# A nanobody against a helical surface of a Leucobacter DNA topoisomerase

The surface covered by this nanobody was mostly helical, a nonpolar patch with acidic side chains on one flank and basic ones on the other. It belongs to an ATP-hydrolyzing DNA topoisomerase from an unclassified Leucobacter, and the sequence used may be a single domain. Nothing here was measured: the structures and outcomes are all computed predictions.

Target sequence: MASRHRDRQQRIQAELDAALAELQNHPYNRTEIVAAREIIDGLEGEDAKTINDELTAQNLPDLVEVGRVTARYLMSFARLHRRRVKLENRLRRMQAKE

Starting nanobody: QVQLVESGGGLVQAGASLRLSCAASGSIFTSGSLFMGWYRQAPGKQRELVAAITPIGGIANYADSVKGRFTISRDRAKNMVYLQMNSLKPEDTAVYYCNFVYRRNGVERDSWGQGTQVTVSS

Predicted structure:
């Protein structure tokens, strides 16, 4: 019982670690995409030229590329995030029963 | 801590339309916001992602089962997200949940509404 429970818990932890690594490396979360979104947020209300000039000045993807990556990967990122939360909750419930 | 409240559900006949609304208690159009999503859960099934939209830029995407029939949108001034559901089918029957995912202290977090029932009769 204790050994089988510990083995299942270790398997769930491994799945969680894998999901966390995949989230960190997800195209939606690439460092340059995240940085570009922060600049776009900070320049809310400015025209596209002004935003693209700032993105280019920082060697970041422009609005078209950020939009393309975001639209392509939004759903898979959302699903992966949901999976990570479910694994965390499952681990929490298993640890509470110890 | 953003609280979400869904509304607009109901009982309709197949082919009808409904518009779901998601009201947020705090701003969802700020730095760190990642996406807003609509999920649904039919009896005996797992909760599934139906549509998602970015708060900034309004970029949306959809599950294949609803493409062309459902439209997700946002209203920055009202701090609202909507799901326009057209050509409803009995298989769209579910509890619909609004979800907001944001980044705080380097970690992705979310908030969920309590859900609104959509029932589509044949």
């Amino acid at each position: 019982m204790a050994s089988r429970h510990r083995d299942r818990q270790q398997r769930i932890q491994a799945e969680l670690d894998a999901a966390l690594a995949e989230l960190q490396n997800h195209p939606y979360n690439r460092t340059e995409i995240v940085a570009a979104r922060e600049i776009i947020d900070g320049l809310e209300g400015e025209d596209a030229k002004t935003i693209n000039d700032e993105l280019t000045a920082q060697n970041l993807p422009d609005l078209v590329e950020v939009g393309r990556v975001t639209a392509r990967y939004l759903m898979s990122f959302a699903r992966l995030h949901r999976r990570r939360v479910k694994l965390e909750n499952r681990l929490r419930r298993m640890q509470a029963k110890e | 801590q953003v609280q979400l409240v869904e509304s607009g559900g109901g009982l309709v006949q197949a082919g009808a339309s409904l518009r779901l609304s998601c009201a947020a208690s705090g701003s969802i159009f700020t730095s760190g916001s990642l996406f807003m999503g609509w999920y649904r859960q039919a009896p005996g099934k797992q909760r599934e992602l139906v549509a998602a939209i970015t708060p900034i830029g309004g970029i949306a995407n959809y599950a294949d089962s609803v493409k062309g029939r459902f439209t997700i949108s946002r209203d920055r001034a009202k701090n609202m997200v909507y799901l326009q559901m057209n050509s409803l089918k009995p298989e769209d029957t579910a509890v619909y949940y609004c979800n907001f995912v944001y980044r705080r202290n380097g970690v992705e977090r979310d908030s969920w509404g309590q859900g609104t029932q959509v029932t589509v009769s044949s």

Numbering runs sequentially along each chain, not by an antibody scheme, and all mutations were in the binder. Each variant was built on and compared with the reference, the best design up to that point.

## CDR1 beside the acidic flank

Thr30Lys replaced a CDR1 threonine that only grazed target Asp41. The mutation was predicted to be tolerated, with no clear gain, and was not kept. Lysine also just brushed Asp41, apparently too peripheral to profit from the opposite charge. Elsewhere, binder Arg103 gained a hydrogen bond to target Asn29.

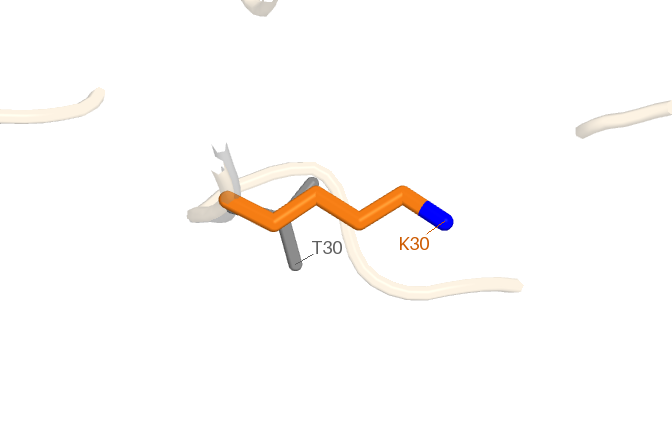
Thr30Lys, with the old side chain gray and the new one orange; target residues, blue in close-ups, are too distant to be drawn here. In every panel, a dashed line is a polar contact in that particular model; only those that persist from model to model count as bonds in the text.

Thr30Pro put proline at the same site on the fringe of target Asp41. Computed binding went down. The glancing contact remained and new packing appeared elsewhere, so the contacts do not explain the loss; proline may have constrained the loop unfavorably.

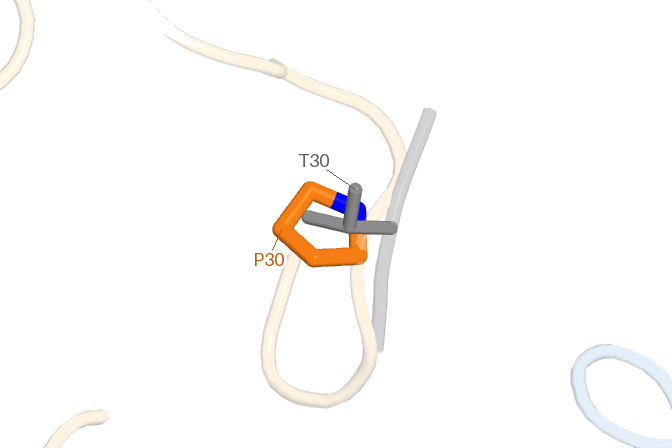
Thr30Pro, with no target residue near enough to be drawn.

## CDR3 near target His81 and Asn29

Val101Thr changed a valine that rested against target His81. This was predicted to be advantageous, and the variant became the reference. Threonine kept the contact, while binder Asp110 gained packing against His81 and a salt bridge to target Arg82, and binder Arg47 no longer lay close to that like charge. A polar side chain of valine's shape may have let the neighboring charges settle better.

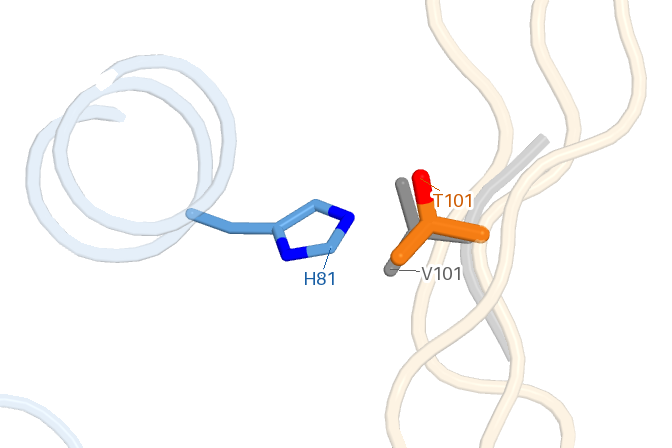
Val101Thr beside target His81.

Arg103Leu removed an arginine that hydrogen-bonded to target Asn29. The modelled interaction got much weaker. Leucine found no lasting partner, binder Asp110 lost its new contacts, and binder Arg47 again approached target Arg82. Arg103 probably helped position CDR3 as well as supplying its own bond.

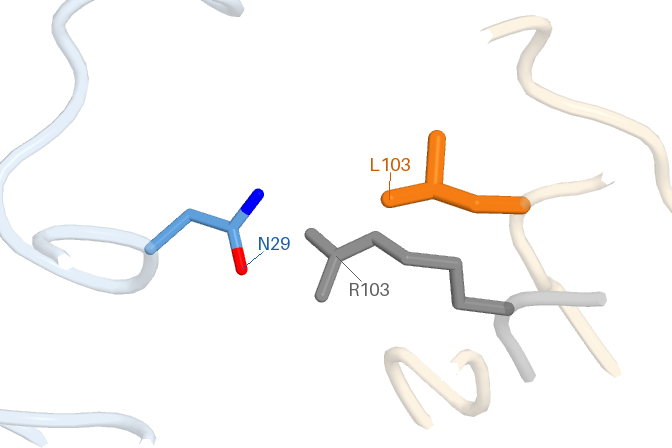
Arg103Leu beside target Asn29.

## Across the CDR loops and the nonpolar patch

Pro55Ile, Ile56Arg and Glu108Ser came together. Binder Pro55 had no consistent contact, Ile56 lay against target Asp41, and Glu108 formed a salt bridge with target Arg84. The variant was predicted to bind far more weakly. Arg56 paired with target Glu38 and Asp41, but the binder shifted, Ile55 hardly reached Asp41, and Ser108 held Arg84 only by a backbone hydrogen bond. New salt bridges evidently did not ensure a better overall fit, though no one mutation can be blamed.

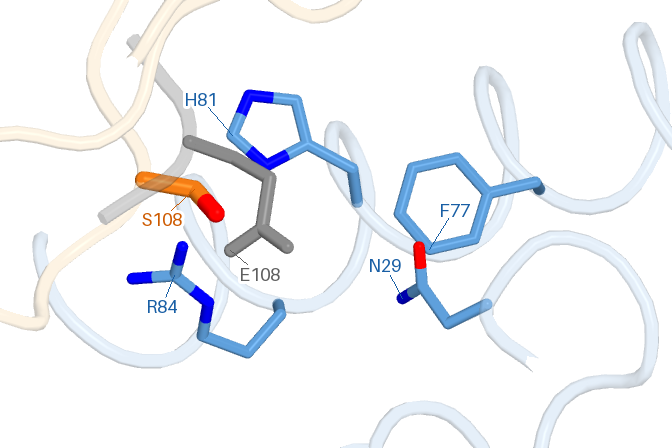
Glu108Ser with target Asn29, Phe77, His81 and Arg84.

Another variant combined Leu34Tyr, Ile56Arg and Arg109Leu. Binder Leu34 had touched target Phe77 and made a backbone hydrogen bond to target Tyr28, while Ile56 met target Asp41 and Arg109 skimmed target His81. The set was predicted to be severely damaging. No reliable binding arrangement emerged, leaving no contacts from which to read a cause.

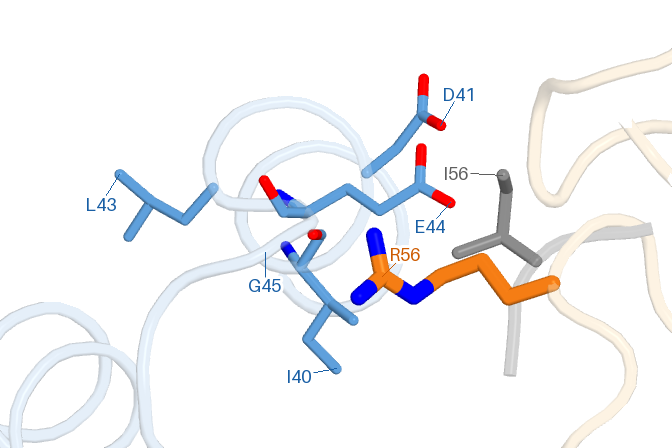
Ile56Arg laid onto the reference's pose, near target Ile40, Asp41 and Glu44.

Glu108Ser was then made alone, replacing the salt-bridge partner of target Arg84. It was predicted to diminish binding. The serine made a backbone hydrogen bond to Arg84, which probably could not make up for the missing charge pair in this setting.

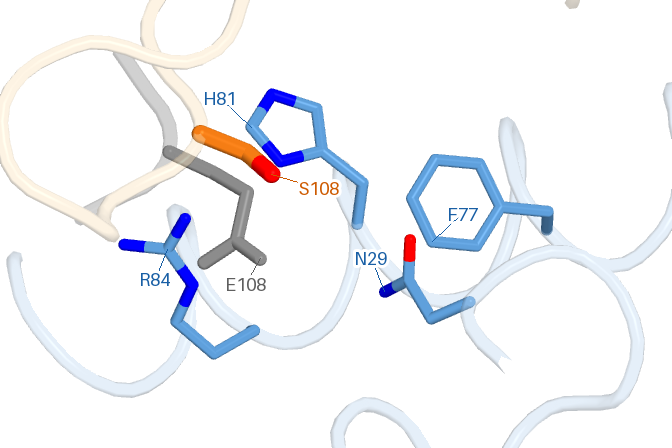
Glu108Ser among target Asn29, Phe77, His81 and Arg84.

Phe35Trp, Ile59Val and Asp110Gln altered all three CDRs. The phenylalanine had nestled against target Leu74, Phe77 and Ala78, the isoleucine against target Gly67, Thr70 and Ala71, and the aspartate had bonded to target His81 and Arg82. Computed binding fell sharply, and the binder could not be placed with confidence. Added bulk, reduced packing or lost charge could each have contributed.

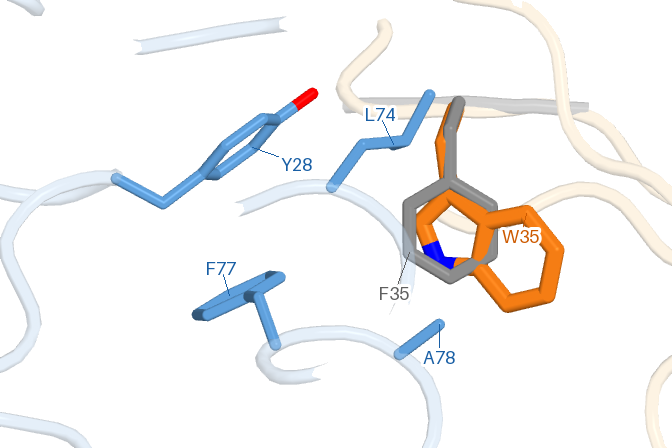
Phe35Trp superimposed on the reference's pose, with target Tyr28, Leu74, Phe77 and Ala78.

Leu34Thr, Ile56Tyr and Asn61Arg replaced the leucine at target Tyr28 and Phe77, the isoleucine at target Asp41, and an asparagine that touched target Met75 and hydrogen-bonded to the backbone of target Ala71. Together they were predicted to diminish binding greatly. The modelled complex was too uncertain to show which change mattered.

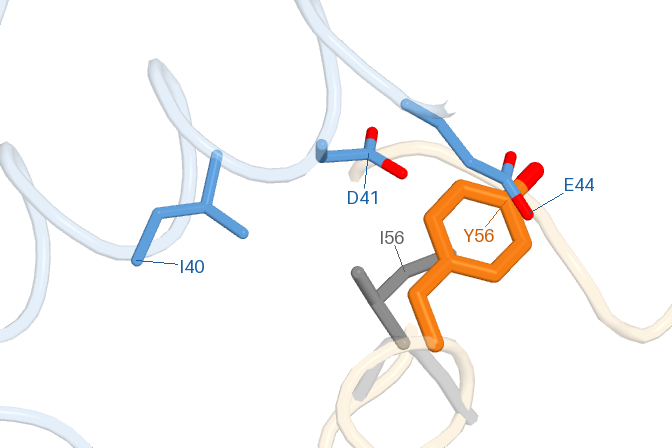
Ile56Tyr laid onto the reference's pose, with target Ile40, Asp41 and Glu44.

Thr101Asp introduced a charge where threonine leaned on target His81. The variant was predicted to bind much more weakly. Aspartate added a hydrogen bond to His81, and binder Leu34 and Phe35 now touched that histidine too, but they lost their contacts with target Phe77 and Leu74, respectively. The local gain seems to have come at the expense of the nonpolar packing that neutral valine and threonine had allowed.

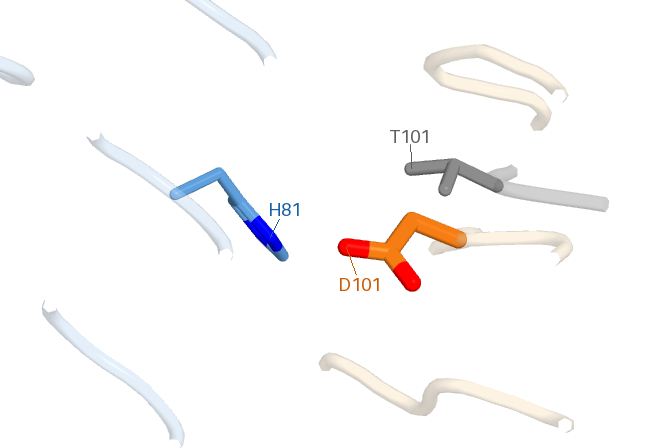
Thr101Asp beside target His81.

Phe35Arg, Asn99Tyr and Glu108Phe exchanged the ring on the target's nonpolar patch, an asparagine just reaching target Arg82, and the glutamate paired with target Arg84. The modelled interaction became far weaker, with no dependable placement of the binder. Burying arginine among nonpolar groups is a plausible cause, but it was not tested alone.

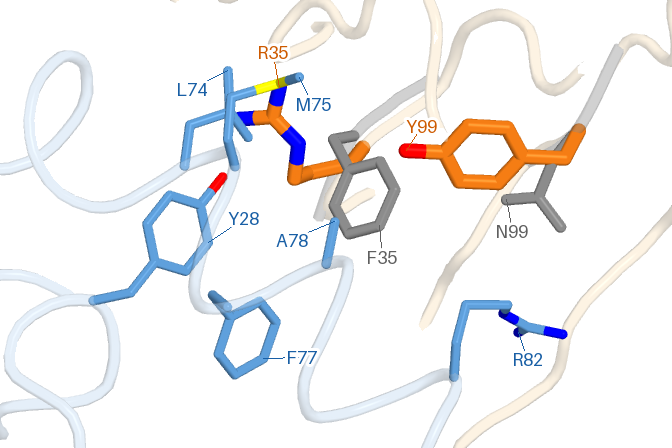
Phe35Arg and Asn99Tyr overlaid on the reference's pose, with target Leu74, Phe77, Ala78 and Arg82.

Leu34His changed only the leucine that met target Tyr28 and Phe77. It was predicted to be damaging. Histidine preserved both contacts, yet binder Gln46, Glu108 and Asp110 lost polar links to target Lys86, Arg84 and His81, respectively. The polar ring may have altered how the whole binder sat.

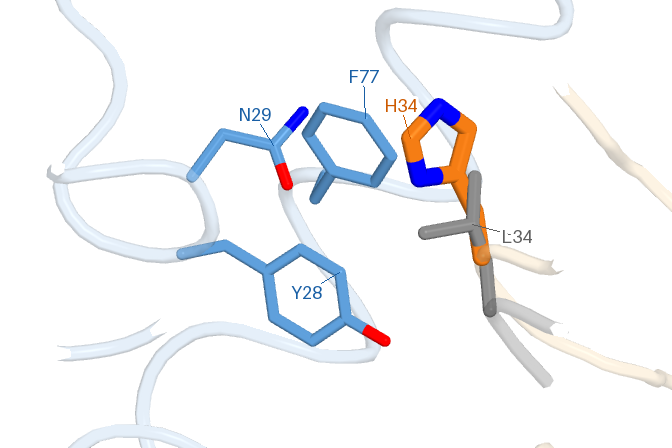
Leu34His with target Tyr28, Asn29 and Phe77.

Ile56Arg, Gly57Leu and Glu108Ser were made together. The isoleucine had rested on target Asp41, the glycine had no regular partner, and the glutamate had paired with target Arg84. The combination was predicted to boost binding and became the reference.

Arg56 hydrogen-bonded to the backbone of target Ile40 and Asp41 and lay along both and target Glu44. Leu57 covered Ile40, and Ser108 hydrogen-bonded to target His81 and Arg84. Since Glu108Ser had been unfavorable alone and alongside Pro55Ile and Ile56Arg, the leucine's added packing is an appealing explanation, but the gain belongs to the set.

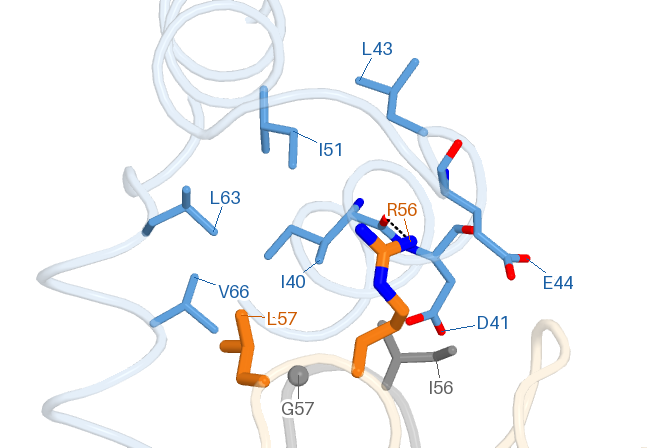
Ile56Arg and Gly57Leu near target Ile40, Asp41, Glu44 and Val66.

Ser31Lys, Asn61Met and Thr101Ser replaced a serine at the edge of target Glu38 and Asp41, the asparagine at target Ala71 and Met75, and the threonine on target His81. Computed binding dropped steeply, and no trustworthy complex was obtained. Methionine cannot reproduce asparagine's side-chain hydrogen bonding, although its share of the loss is unknown.

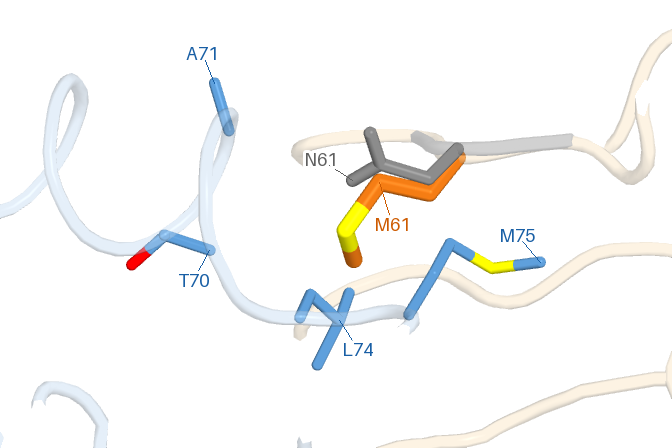
Asn61Met laid onto the reference's pose, with target Thr70, Ala71, Leu74 and Met75.

## Along the target helix from Thr70 to Arg82

Arg109Tyr changed a CDR3 residue in marginal contact with target His81. This variant was predicted to bind more weakly. Tyrosine made no persistent contact, and neighboring Ser108 lost hydrogen bonds to target His81 and Arg84, suggesting that the arginine had supported the loop's shape.

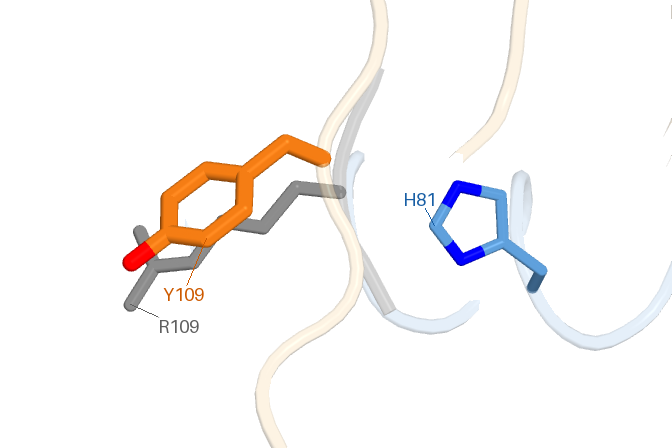
Arg109Tyr beside target His81.

Thr54Ile replaced a CDR2 threonine lying against target Thr70. The modelled interaction got weaker. Isoleucine reached target Tyr28 and Leu74 as well as Thr70, but binder Leu34 lost its packing with Tyr28, and Arg56 traded contacts with target Ile40 and Glu44 for a salt bridge to target Asp41. The larger nonpolar group may have crowded an already occupied patch.

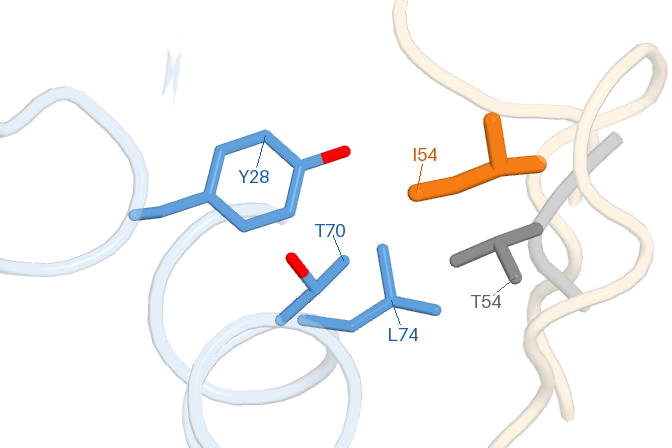
Thr54Ile with target Tyr28, Thr70 and Leu74.

Asp110Pro removed the aspartate that touched and hydrogen-bonded to target His81 and formed a salt bridge with target Arg82. It was predicted to be highly damaging, and the binder's position became uncertain. Proline can make neither polar interaction and also restricts the backbone, so either effect could be responsible.

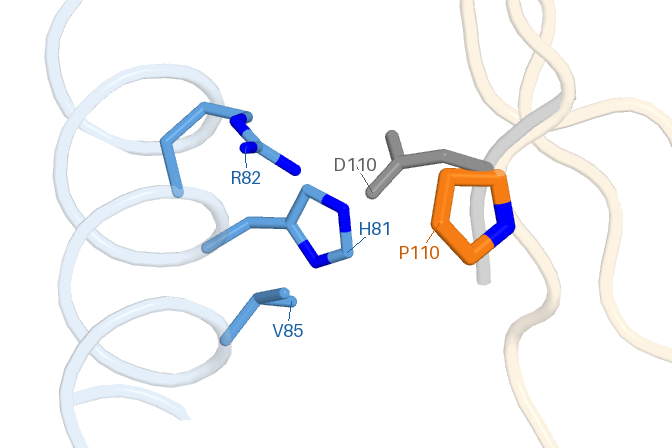
Asp110Pro superimposed on the reference's pose, with target His81, Arg82 and Val85.

Ala52Glu, Leu57Phe and Asn61Gly all fell in CDR2. The alanine had touched target Leu74, the leucine target Ile40, and the asparagine target Ala71 and Met75. Computed binding went down markedly. Phe57 stayed on Ile40, but Glu52 pressed against target Leu74, Met75 and Ala78, Gly61 lacked the bond to Ala71, and binder Leu34 lost its packing. A charge on the nonpolar patch and the missing hydrogen bond are both likely costs.

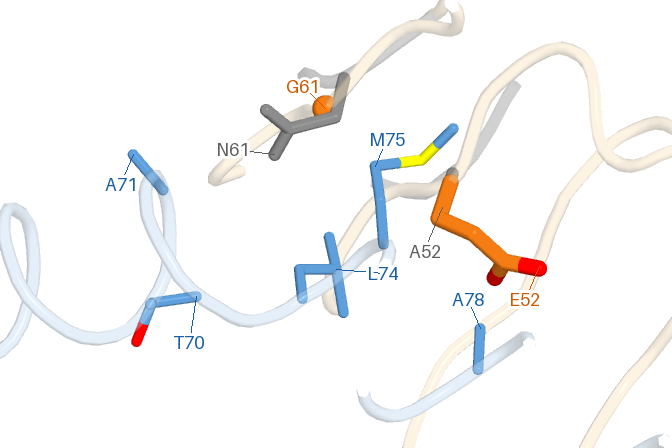
Ala52Glu and Asn61Gly with target Ala71, Leu74, Met75 and Ala78.

Thr54Glu returned to the threonine on target Thr70. The variant was predicted to bind more tightly and became the reference. Glutamate kept that contact and reached target Arg37, as did binder Leu57. Binder Arg56 and Arg76 gained salt bridges to target Glu38 and Asp41, respectively, although some contacts elsewhere were lost. Unlike isoleucine, glutamate extended toward a basic residue; charge complementarity may have helped, though it formed no salt bridge itself.

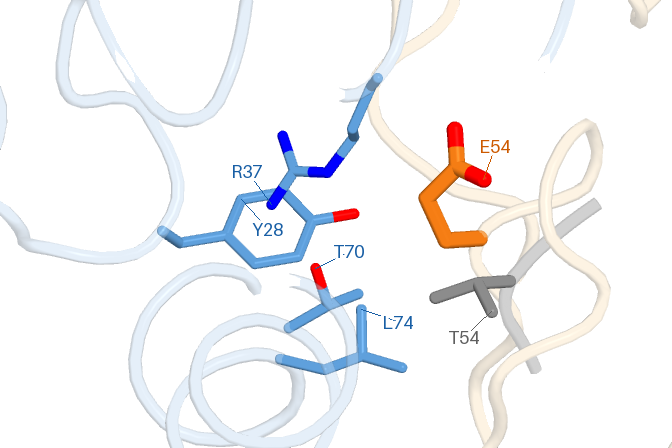
Thr54Glu with target Tyr28, Arg37, Thr70 and Leu74.

## The whole interface

The best design carried Thr54Glu, Ile56Arg, Gly57Leu, Val101Thr and Glu108Ser. It was predicted to bind far more tightly than the starting nanobody, through a confidently modelled interface.

Final nanobody: QVQLVESGGGLVQAGASLRLSCAASGSIFTSGSLFMGWYRQAPGKQRELVAAIEPRLGIANYADSVKGRFTISRDRAKNMVYLQMNSLKPEDTAVYYCNFTYRRNGVSRDSWGQGTQVTVSS

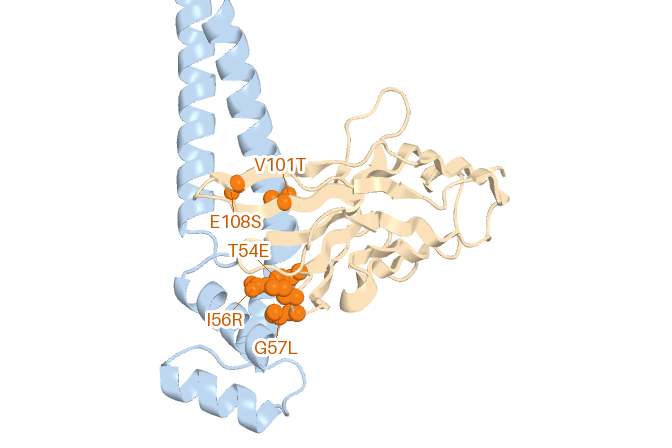
The final complex, with the target pale blue, the binder pale orange and side chains that differ from the start as orange spheres.

For this target, the predictions favored a nonpolar center. Binder Leu34, Phe35, Leu49, Ala52 and Ile59 covered the target helix from Gly67 to Ala78, with binder Asn61 adding a hydrogen bond to its backbone. Of these, only Leu34 was changed alone, so the others' requirements are less certain.

On the basic flank, the predictions favored small, neutral, polar Thr101 against target His81 and acidic Asp110 paired with target Arg82, on which binder Trp112 also rested. Binder Arg103 and Arg109 were preferred to their replacements despite little direct contact. Toward the acidic flank, they favored Glu54 near target Arg37, and long, basic Arg56 with nonpolar Leu57, a pair that gained only in combination with Ser108. Framework Arg76 supplied further salt bridges there.

The predictions argued against proline at binder positions 30 and 110, histidine at 34, isoleucine at 54 and aspartate at 101, and more tentatively against charges at 35 and 52. They favored adding complementary contacts around the rim while keeping the central packing and the bonds of binder Asp110 intact.